Side-chain swaps in a minibinder against a Micromonospora NIPSNAP family protein

The binder covered two adjoining parts of its target, a NIPSNAP family containing protein from Micromonospora: a helical face bearing glutamates, alanines and a tryptophan, and a pocket lined by aromatic residues and arginines. Helices 3 and 4 of the 93-residue binder lay on the face, and its C-terminal tail reached into the pocket.

Target sequence: MRTVQIRTYSVRKGRLDEWVQAWRTLVVPLRREFGFEVHGSWVDRERDAHVWVISYDGDQSFEEANAAYWASPQRKQLGLDPGEFLVGEEVRTVEQVL

Starting binder sequence: GFERALRRILLRGFGPVVPEEEVRRFVRESVPMTASEFFSAISAFTREMLARARAAGQPGADEIFARTYRQALEAFRQYRVELGDPNPNPVDV

This is the structural model for those sequences.
């Protein structure tokens, strides 16, 4: 069954572009390798926010697939520490209507 | 605190398939972890436990995995709050 999440990150002042570049180059390809789809990504510069939409549609639950991603050696080896850039996260599970 | 909470969560979820000492070792090792390190470690641990539960034919293994994984992440978040971490939420990226 397909699960779709909207993820909103609050990014440390002055770090937004650096974060988005790291996310785009390191996180997105690995997510895709693990069977996730990345539907889009946006920034709200006034609020230093980064928004993206991720989904999974496979035999595993989203949680199980997410755990496989996090458990992988490739995730460990990314060298990306989200805590260096991000000060908050909101995740909403949503239903796609378009 | 955190060690006791996490031990209780993991034994309640996976006690039938994991020796208590293996849980205690994981919990001790979790104490100095960053949020990303914990995300990786708890993901690997609970996936291993899920595999064992499935091999043993335990009913409800998938639901137990999802609940236990979620509860463990929340326990870690609370621990970081208690430590005064300005960013206590383990951010899923």
């Amino acid at each position: 069954m397909r699960t779709v999440q909207i993820r909103t990150y609050s990014v440390r002042k002055g770090r937004l572009d650096e974060w988005v570049q790291a996310w785009r180059t390191l996180v997105v390809p690995l997510r895709r390798e693990f069977g996730f789809e990345v539907h889009g990504s946006w920034v709200d510069r006034e609020r230093d926010a980064h928004v993206w939409v991720i989904s999974y549609d496979g035999d595993q639950s989203f949680e199980e697939a997410n755990a496989a991603y996090w458990a992988s050696p490739q995730r460990k080896q990314l060298g990306l520490d989200p805590g260096e850039f991000l000060v908050g996260e909101e995740v909403r599970t949503v239903e796609q209507v378009l | 605190g955190f060690e006791r909470a996490l031990r209780r969560i993991l034994l309640r979820g996976f006690g039938p398939v994991v020796p208590e000492e293996e849980v205690r070792r994981f919990v001790r090792e979790s104490v100095p972890m960053t949020a990303s390190e914990f995300f990786s470690a708890i993901s690997a641990f609970t996936r291993e436990m899920l595999a064992r539960a499935r091999a043993a034919g335990q009913p409800g293994a998938d639901e137990i995995f999802a609940r236990t994984y979620r509860q463990a992440l929340e326990a870690f978040r609370q621990y970081r709050v208690e430590l005064g971490d300005p960013n206590p939420n383990p951010v899923d990226v």

Nothing here was measured; all structures and outcomes were computed. Each mutant was compared with the parent sequence, meaning the best design up to that point.

1. R54A was predicted to bind far more weakly. R54, on binder helix 3, had formed a salt bridge with target E64, and the mutant could not be placed reliably on the target. Alanine probably left that acidic side chain without a compensating charge.

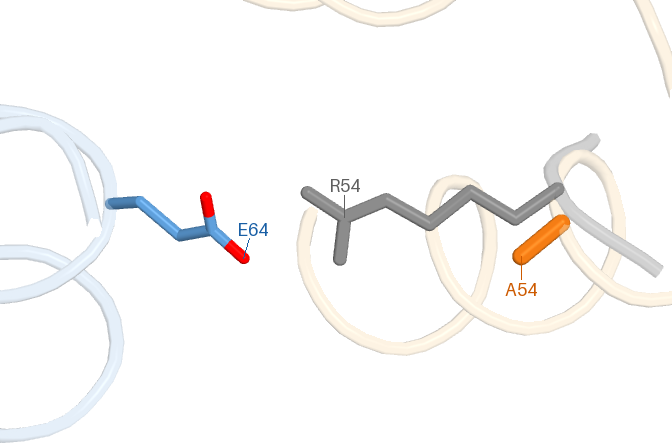
R54A overlaid on the parent pose near target E64, with the old side chain gray, the new one orange and target residues blue. The close-ups each come from a single predicted structure, whose polar contacts are dashed; only those that persist from model to model count as bonds in the text.

2. L50R, one helical turn away, was also predicted to bind far more weakly. The leucine had rested against target E64, and no dependable binding mode emerged with arginine. Although arginine can pair with glutamate, compact nonpolar packing may have mattered more here.

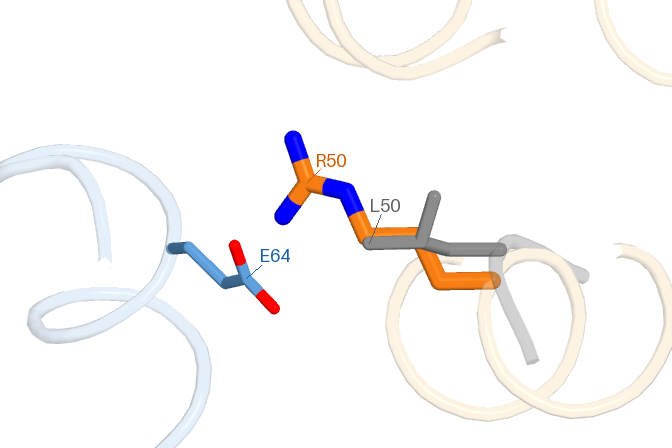
L50R overlaid on the parent pose, beside target E64.

3. For S36A+F65A, predicted binding was much weaker. Binder S36 had only grazed target W70, D81 and P82, whereas F65, on binder helix 4, had lain against target E64. The mutant's placement was uncertain. Losing the ring was a plausible cause, but neither swap was tested alone.

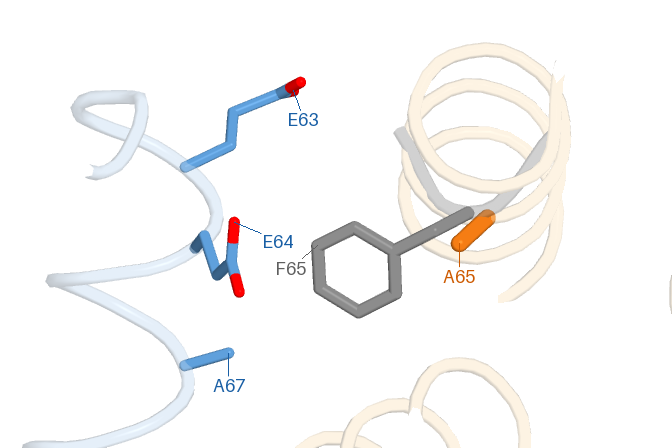
F65A overlaid on the parent pose, with target E63, E64 and A67.

4. The P90K mutant was predicted to bind far more weakly. This tail proline had scarcely touched target E89, so contacts did not explain the result, and the mutant had no well-defined pose. Proline's rigidity may have helped to orient the tail.

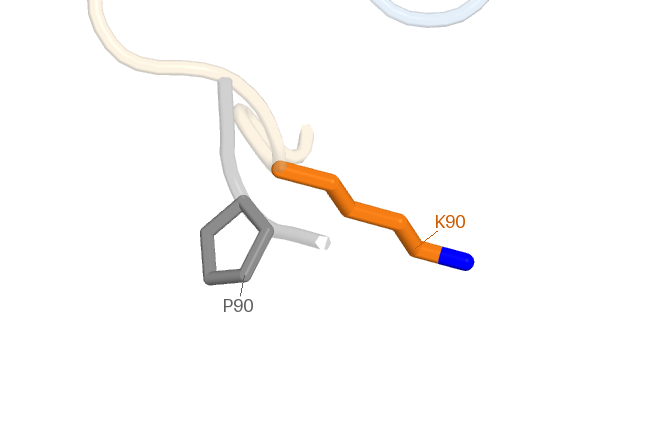
Close-up of P90K in the binder.

5. V93Y greatly weakened predicted binding. The binder's terminal valine had nestled among target Y9, W19, V27 and P82, with its backbone hydrogen-bonded to target Y69 and R75. No reliable complex was obtained with tyrosine, whose ring was probably too large for the pocket.

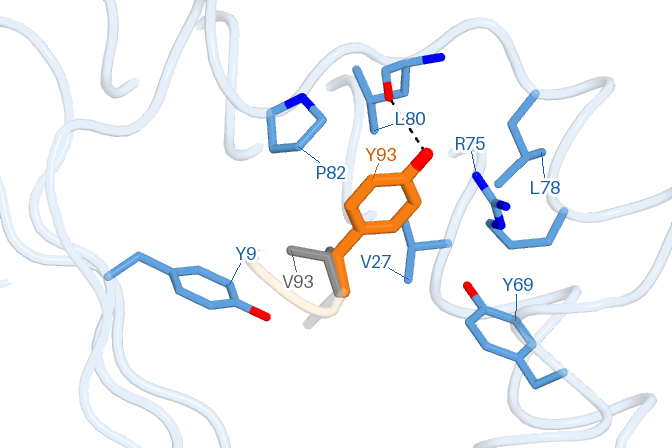
V93Y among target Y9, V27, Y69, R75 and P82.

6. R47E+L50M was predicted to bind much more weakly. Binder R47 had covered target A67 and A68, and binder L50 had met target E64; the new contacts could not be assigned with confidence. Another negative charge near target E64 may have been repulsive, though the methionine could also have contributed.

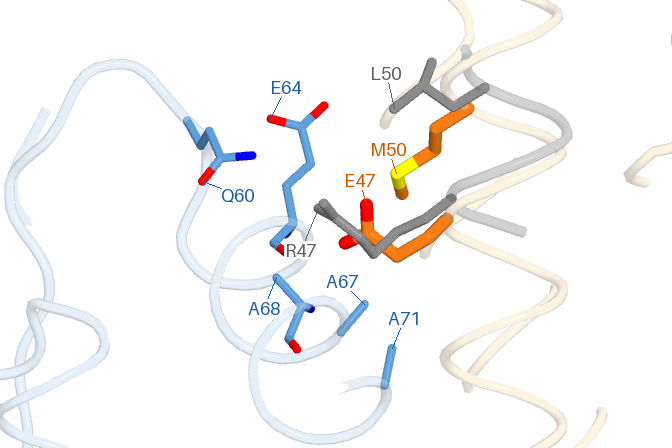
R47E+L50M with target Q60, E64, A67, A68 and A71.

7. V91I was predicted to bind more tightly. In the binder's tail, valine had contacted target Y9, P82 and E89, while isoleucine met target Y9, L86, G88 and E89. Its extra carbon apparently extended the packing along the target strand. This mutant became the parent sequence.

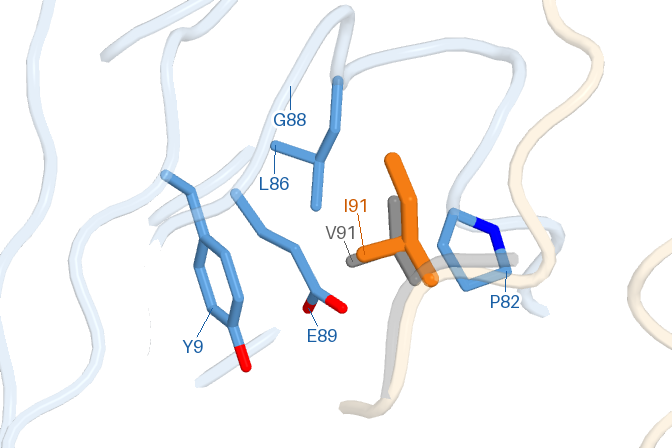
V91I with target Y9, P82, L86, G88 and E89.

8. With D92E, the binder was predicted to bind far more weakly. The tail aspartate had formed salt bridges with target R7 and R31 and hydrogen bonds with target N66 and W70, while its backbone bonded to target R7, Y9 and E89. Glutamate kept the charge but gave no trustworthy pose, suggesting that this network depended on side-chain length.

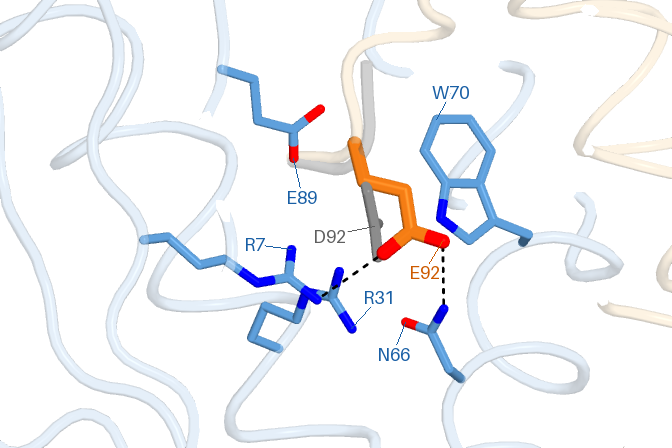
D92E with target R7, R31, N66, W70 and E89.

9. The F39L mutant was predicted to bind more tightly. Both side chains reached from binder helix 3 to target W70, so the contacts alone did not explain the gain. Leucine may have fitted the indole ring more comfortably. The swap joined V91I in the parent sequence.

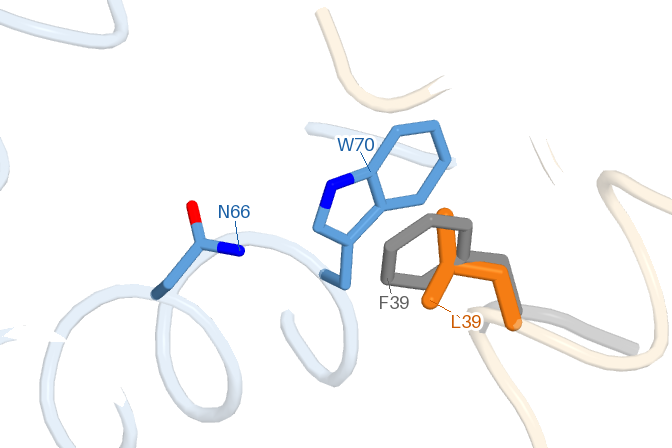
F39L beside target N66 and W70.

10. L39V made predicted binding far weaker. Leucine had leaned on target W70, whereas the valine mutant found no convincing position. Being shorter and branched next to the backbone, valine may have reached the ring poorly or suited the helix less well.

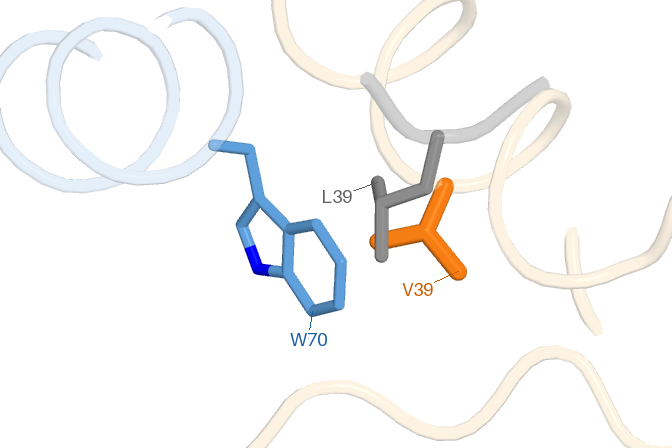
L39V beside target W70.

11. L39R+V93A was predicted to bind about as tightly as the parent sequence, which was retained. Binder R39 still lay against target W70, presumably through its long aliphatic stem. Binder A93 kept target W19, P82 and the backbone bond to target Y69, but lost target Y9, V27 and the bond to R31. Elsewhere, binder S36 gained contact with target D81, and binder D92 stopped packing against target W70. Both swaps may have been tolerated, or their effects may have cancelled.

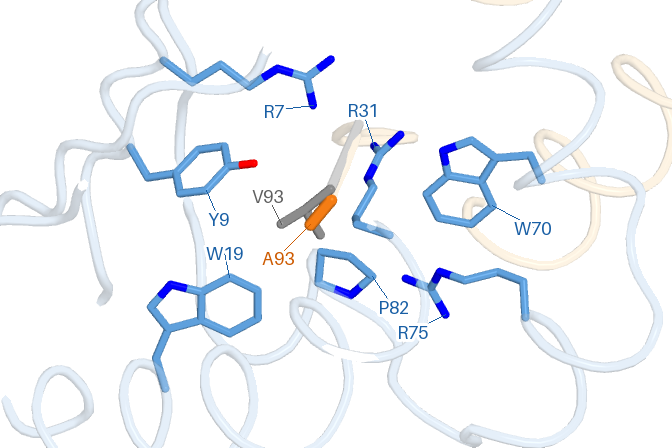
V93A with surrounding target residues, including Y9, W19, R31 and P82.

12. F65Y was predicted to bind far more weakly. Phenylalanine had pressed against target E63 and E64, but tyrosine only brushed target E63 and A67. Binder Y69 also lost target A67, although binder R47 gained a hydrogen bond to the backbone of target E64. The added hydroxyl probably disturbed the seating of binder helix 4.

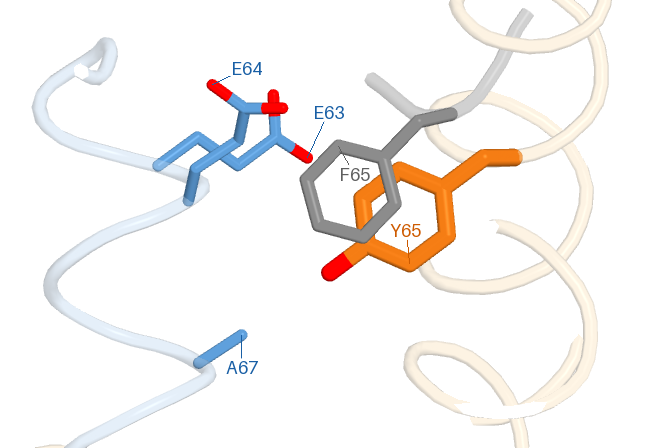
F65Y with target E63, E64 and A67.

13. Predicted binding was much weaker for R70W. The arginine, on binder helix 4, had made a salt bridge with target E63, and the mutant's arrangement on the target was unresolved. Loss of the charge pair, added bulk or both could have been responsible.

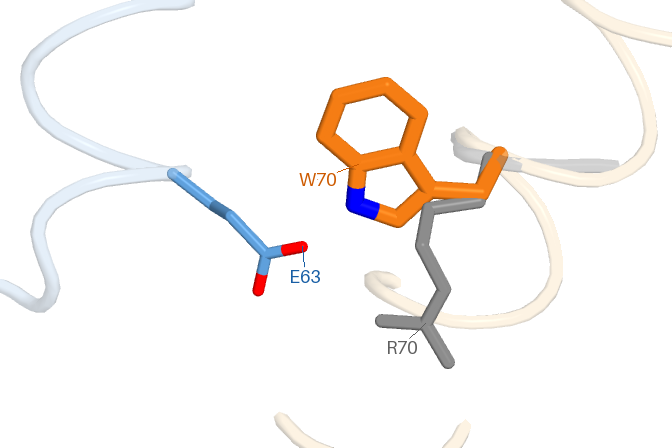
R70W overlaid on the parent pose, beside target E63.

14. The F65H mutant was predicted to bind far more weakly. The binder shifted, taking this position from target E63 and E64 to target V87. Binder L39, S40 and S43 lost contacts with target W70 or A67; instead, L39 and S43 met target E89, and binder D62 paired with target K13. The smaller, more polar ring seemed unable to hold the original arrangement.

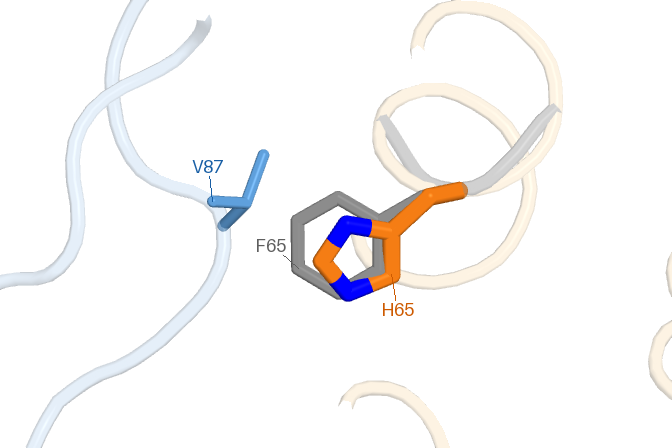
F65H near target V87, with the parent binder overlaid on the mutant's pose.

15. V93L was predicted to bind much more weakly. Leucine retained target Y9, W19 and P82 and the backbone bond to target Y69, but exchanged target V27 for L80 and lost the backbone bond to target R31. As with tyrosine, extra bulk probably fitted the pocket poorly.

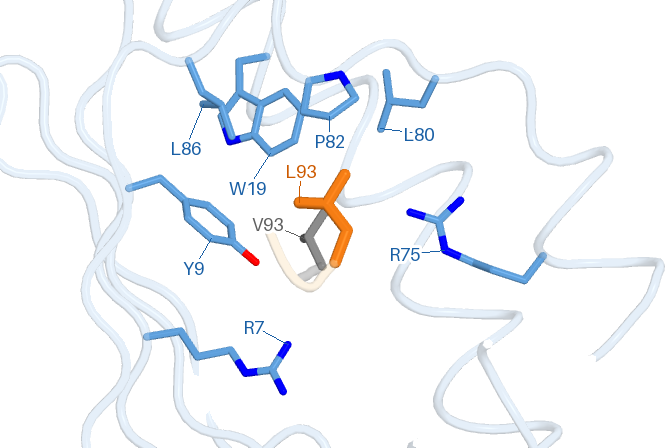
V93L with nearby target residues, including Y9, W19, L80 and P82.

16. With A44L+L50N, the binder was predicted to bind more weakly. On binder helix 3, L44 touched target A71 as alanine had, while N50 made only marginal contact with target E64. Reduced packing at binder position 50 was a likely cause, although the swaps were not separated.

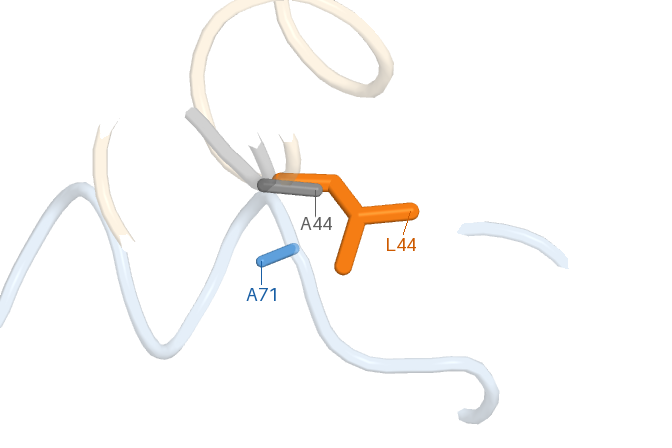
A44L beside target A71.

17. S43Y sharply weakened predicted binding. The serine, on binder helix 3, had sat against target A67, W70 and A71. Tyrosine kept target A67 and W70 and hydrogen-bonded to target N66, and binder N89 gained a bond to the backbone of target V87. However, binder F65 and Y69 lost target E64 and A67, respectively, suggesting that the large ring displaced helix 4.

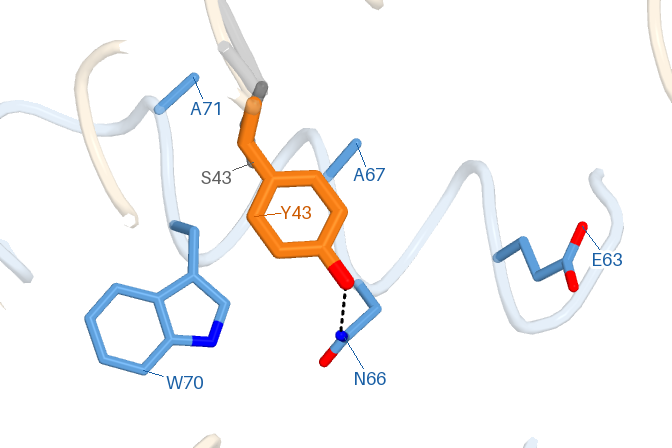
S43Y with target E63, N66, A67, W70 and A71.

18. R47A was predicted to bind more weakly. Arginine had stretched from binder helix 3 across target A67 and A68, whereas alanine made no lasting contact. Binder F65 gained target A67, but apparently did not make up for the lost coverage.

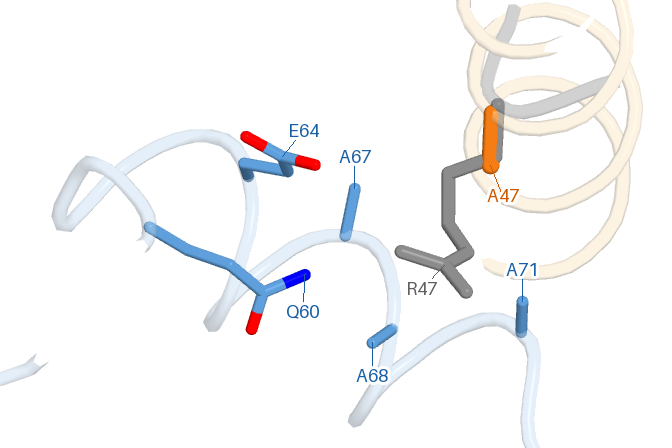
R47A with target Q60, E64, A67, A68 and A71.

19. R47L+Y69K was predicted to bind far more tightly. Binder L47 covered target A67 and A68, as arginine had. On binder helix 4, Y69 had rested on target A67, while K69 only skimmed target N66 and A67. Binder F65 gained target A67, and binder S43 lost target A71. Leucine may have suited the nonpolar alanine patch, and removing the tyrosine may have made room for binder F65, but neither swap could be credited alone. Both were kept.

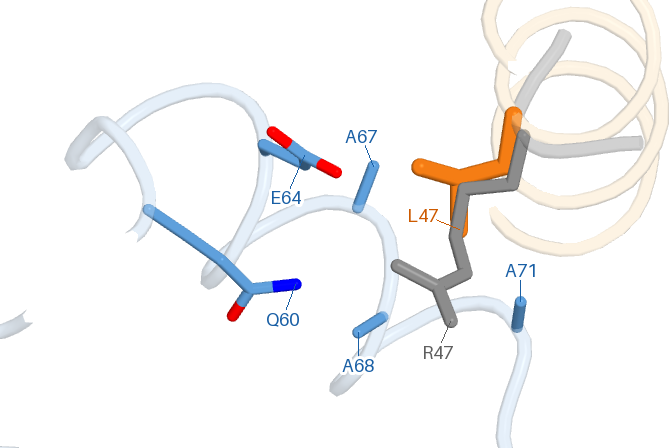
R47L with target Q60, E64, A67, A68 and A71.

The best design overall carried F39L+R47L+Y69K+V91I. It was predicted to bind far more tightly than the starting binder, and its interface was modelled with confidence.

Final binder sequence: GFERALRRILLRGFGPVVPEEEVRRFVRESVPMTASEFLSAISAFTLEMLARARAAGQPGADEIFARTKRQALEAFRQYRVELGDPNPNPIDV

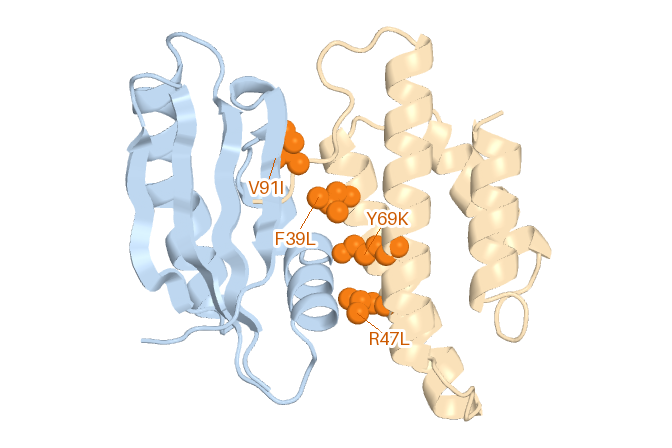
The whole final complex, with the target pale blue, the binder pale orange and the side chains changed by F39L+R47L+Y69K+V91I as orange spheres.

In the target's pocket, the predictions favored a closely fitted binder tail: proline at 90, isoleucine at 91 along the target strand, aspartate at 92 against target R7 and R31, and a small nonpolar residue such as valine at 93. They disfavored lysine at 90, glutamate at 92, and leucine or tyrosine at 93.

On the helical face, they favored leucine at binder position 39 against target W70, the small serine at binder 43, and leucine at binder 47 over target A67 and A68, together with lysine at binder 69. The target's acidic E63 and E64 were best served by keeping binder L50 and F65 for packing and binder R54 and R70 for opposite charge. The binder changes to avoid, on these predictions, were valine at 39, a bulky ring at 43, truncation at 47, polar replacements at 50 or 65, and removal of the arginine at 54 or 70.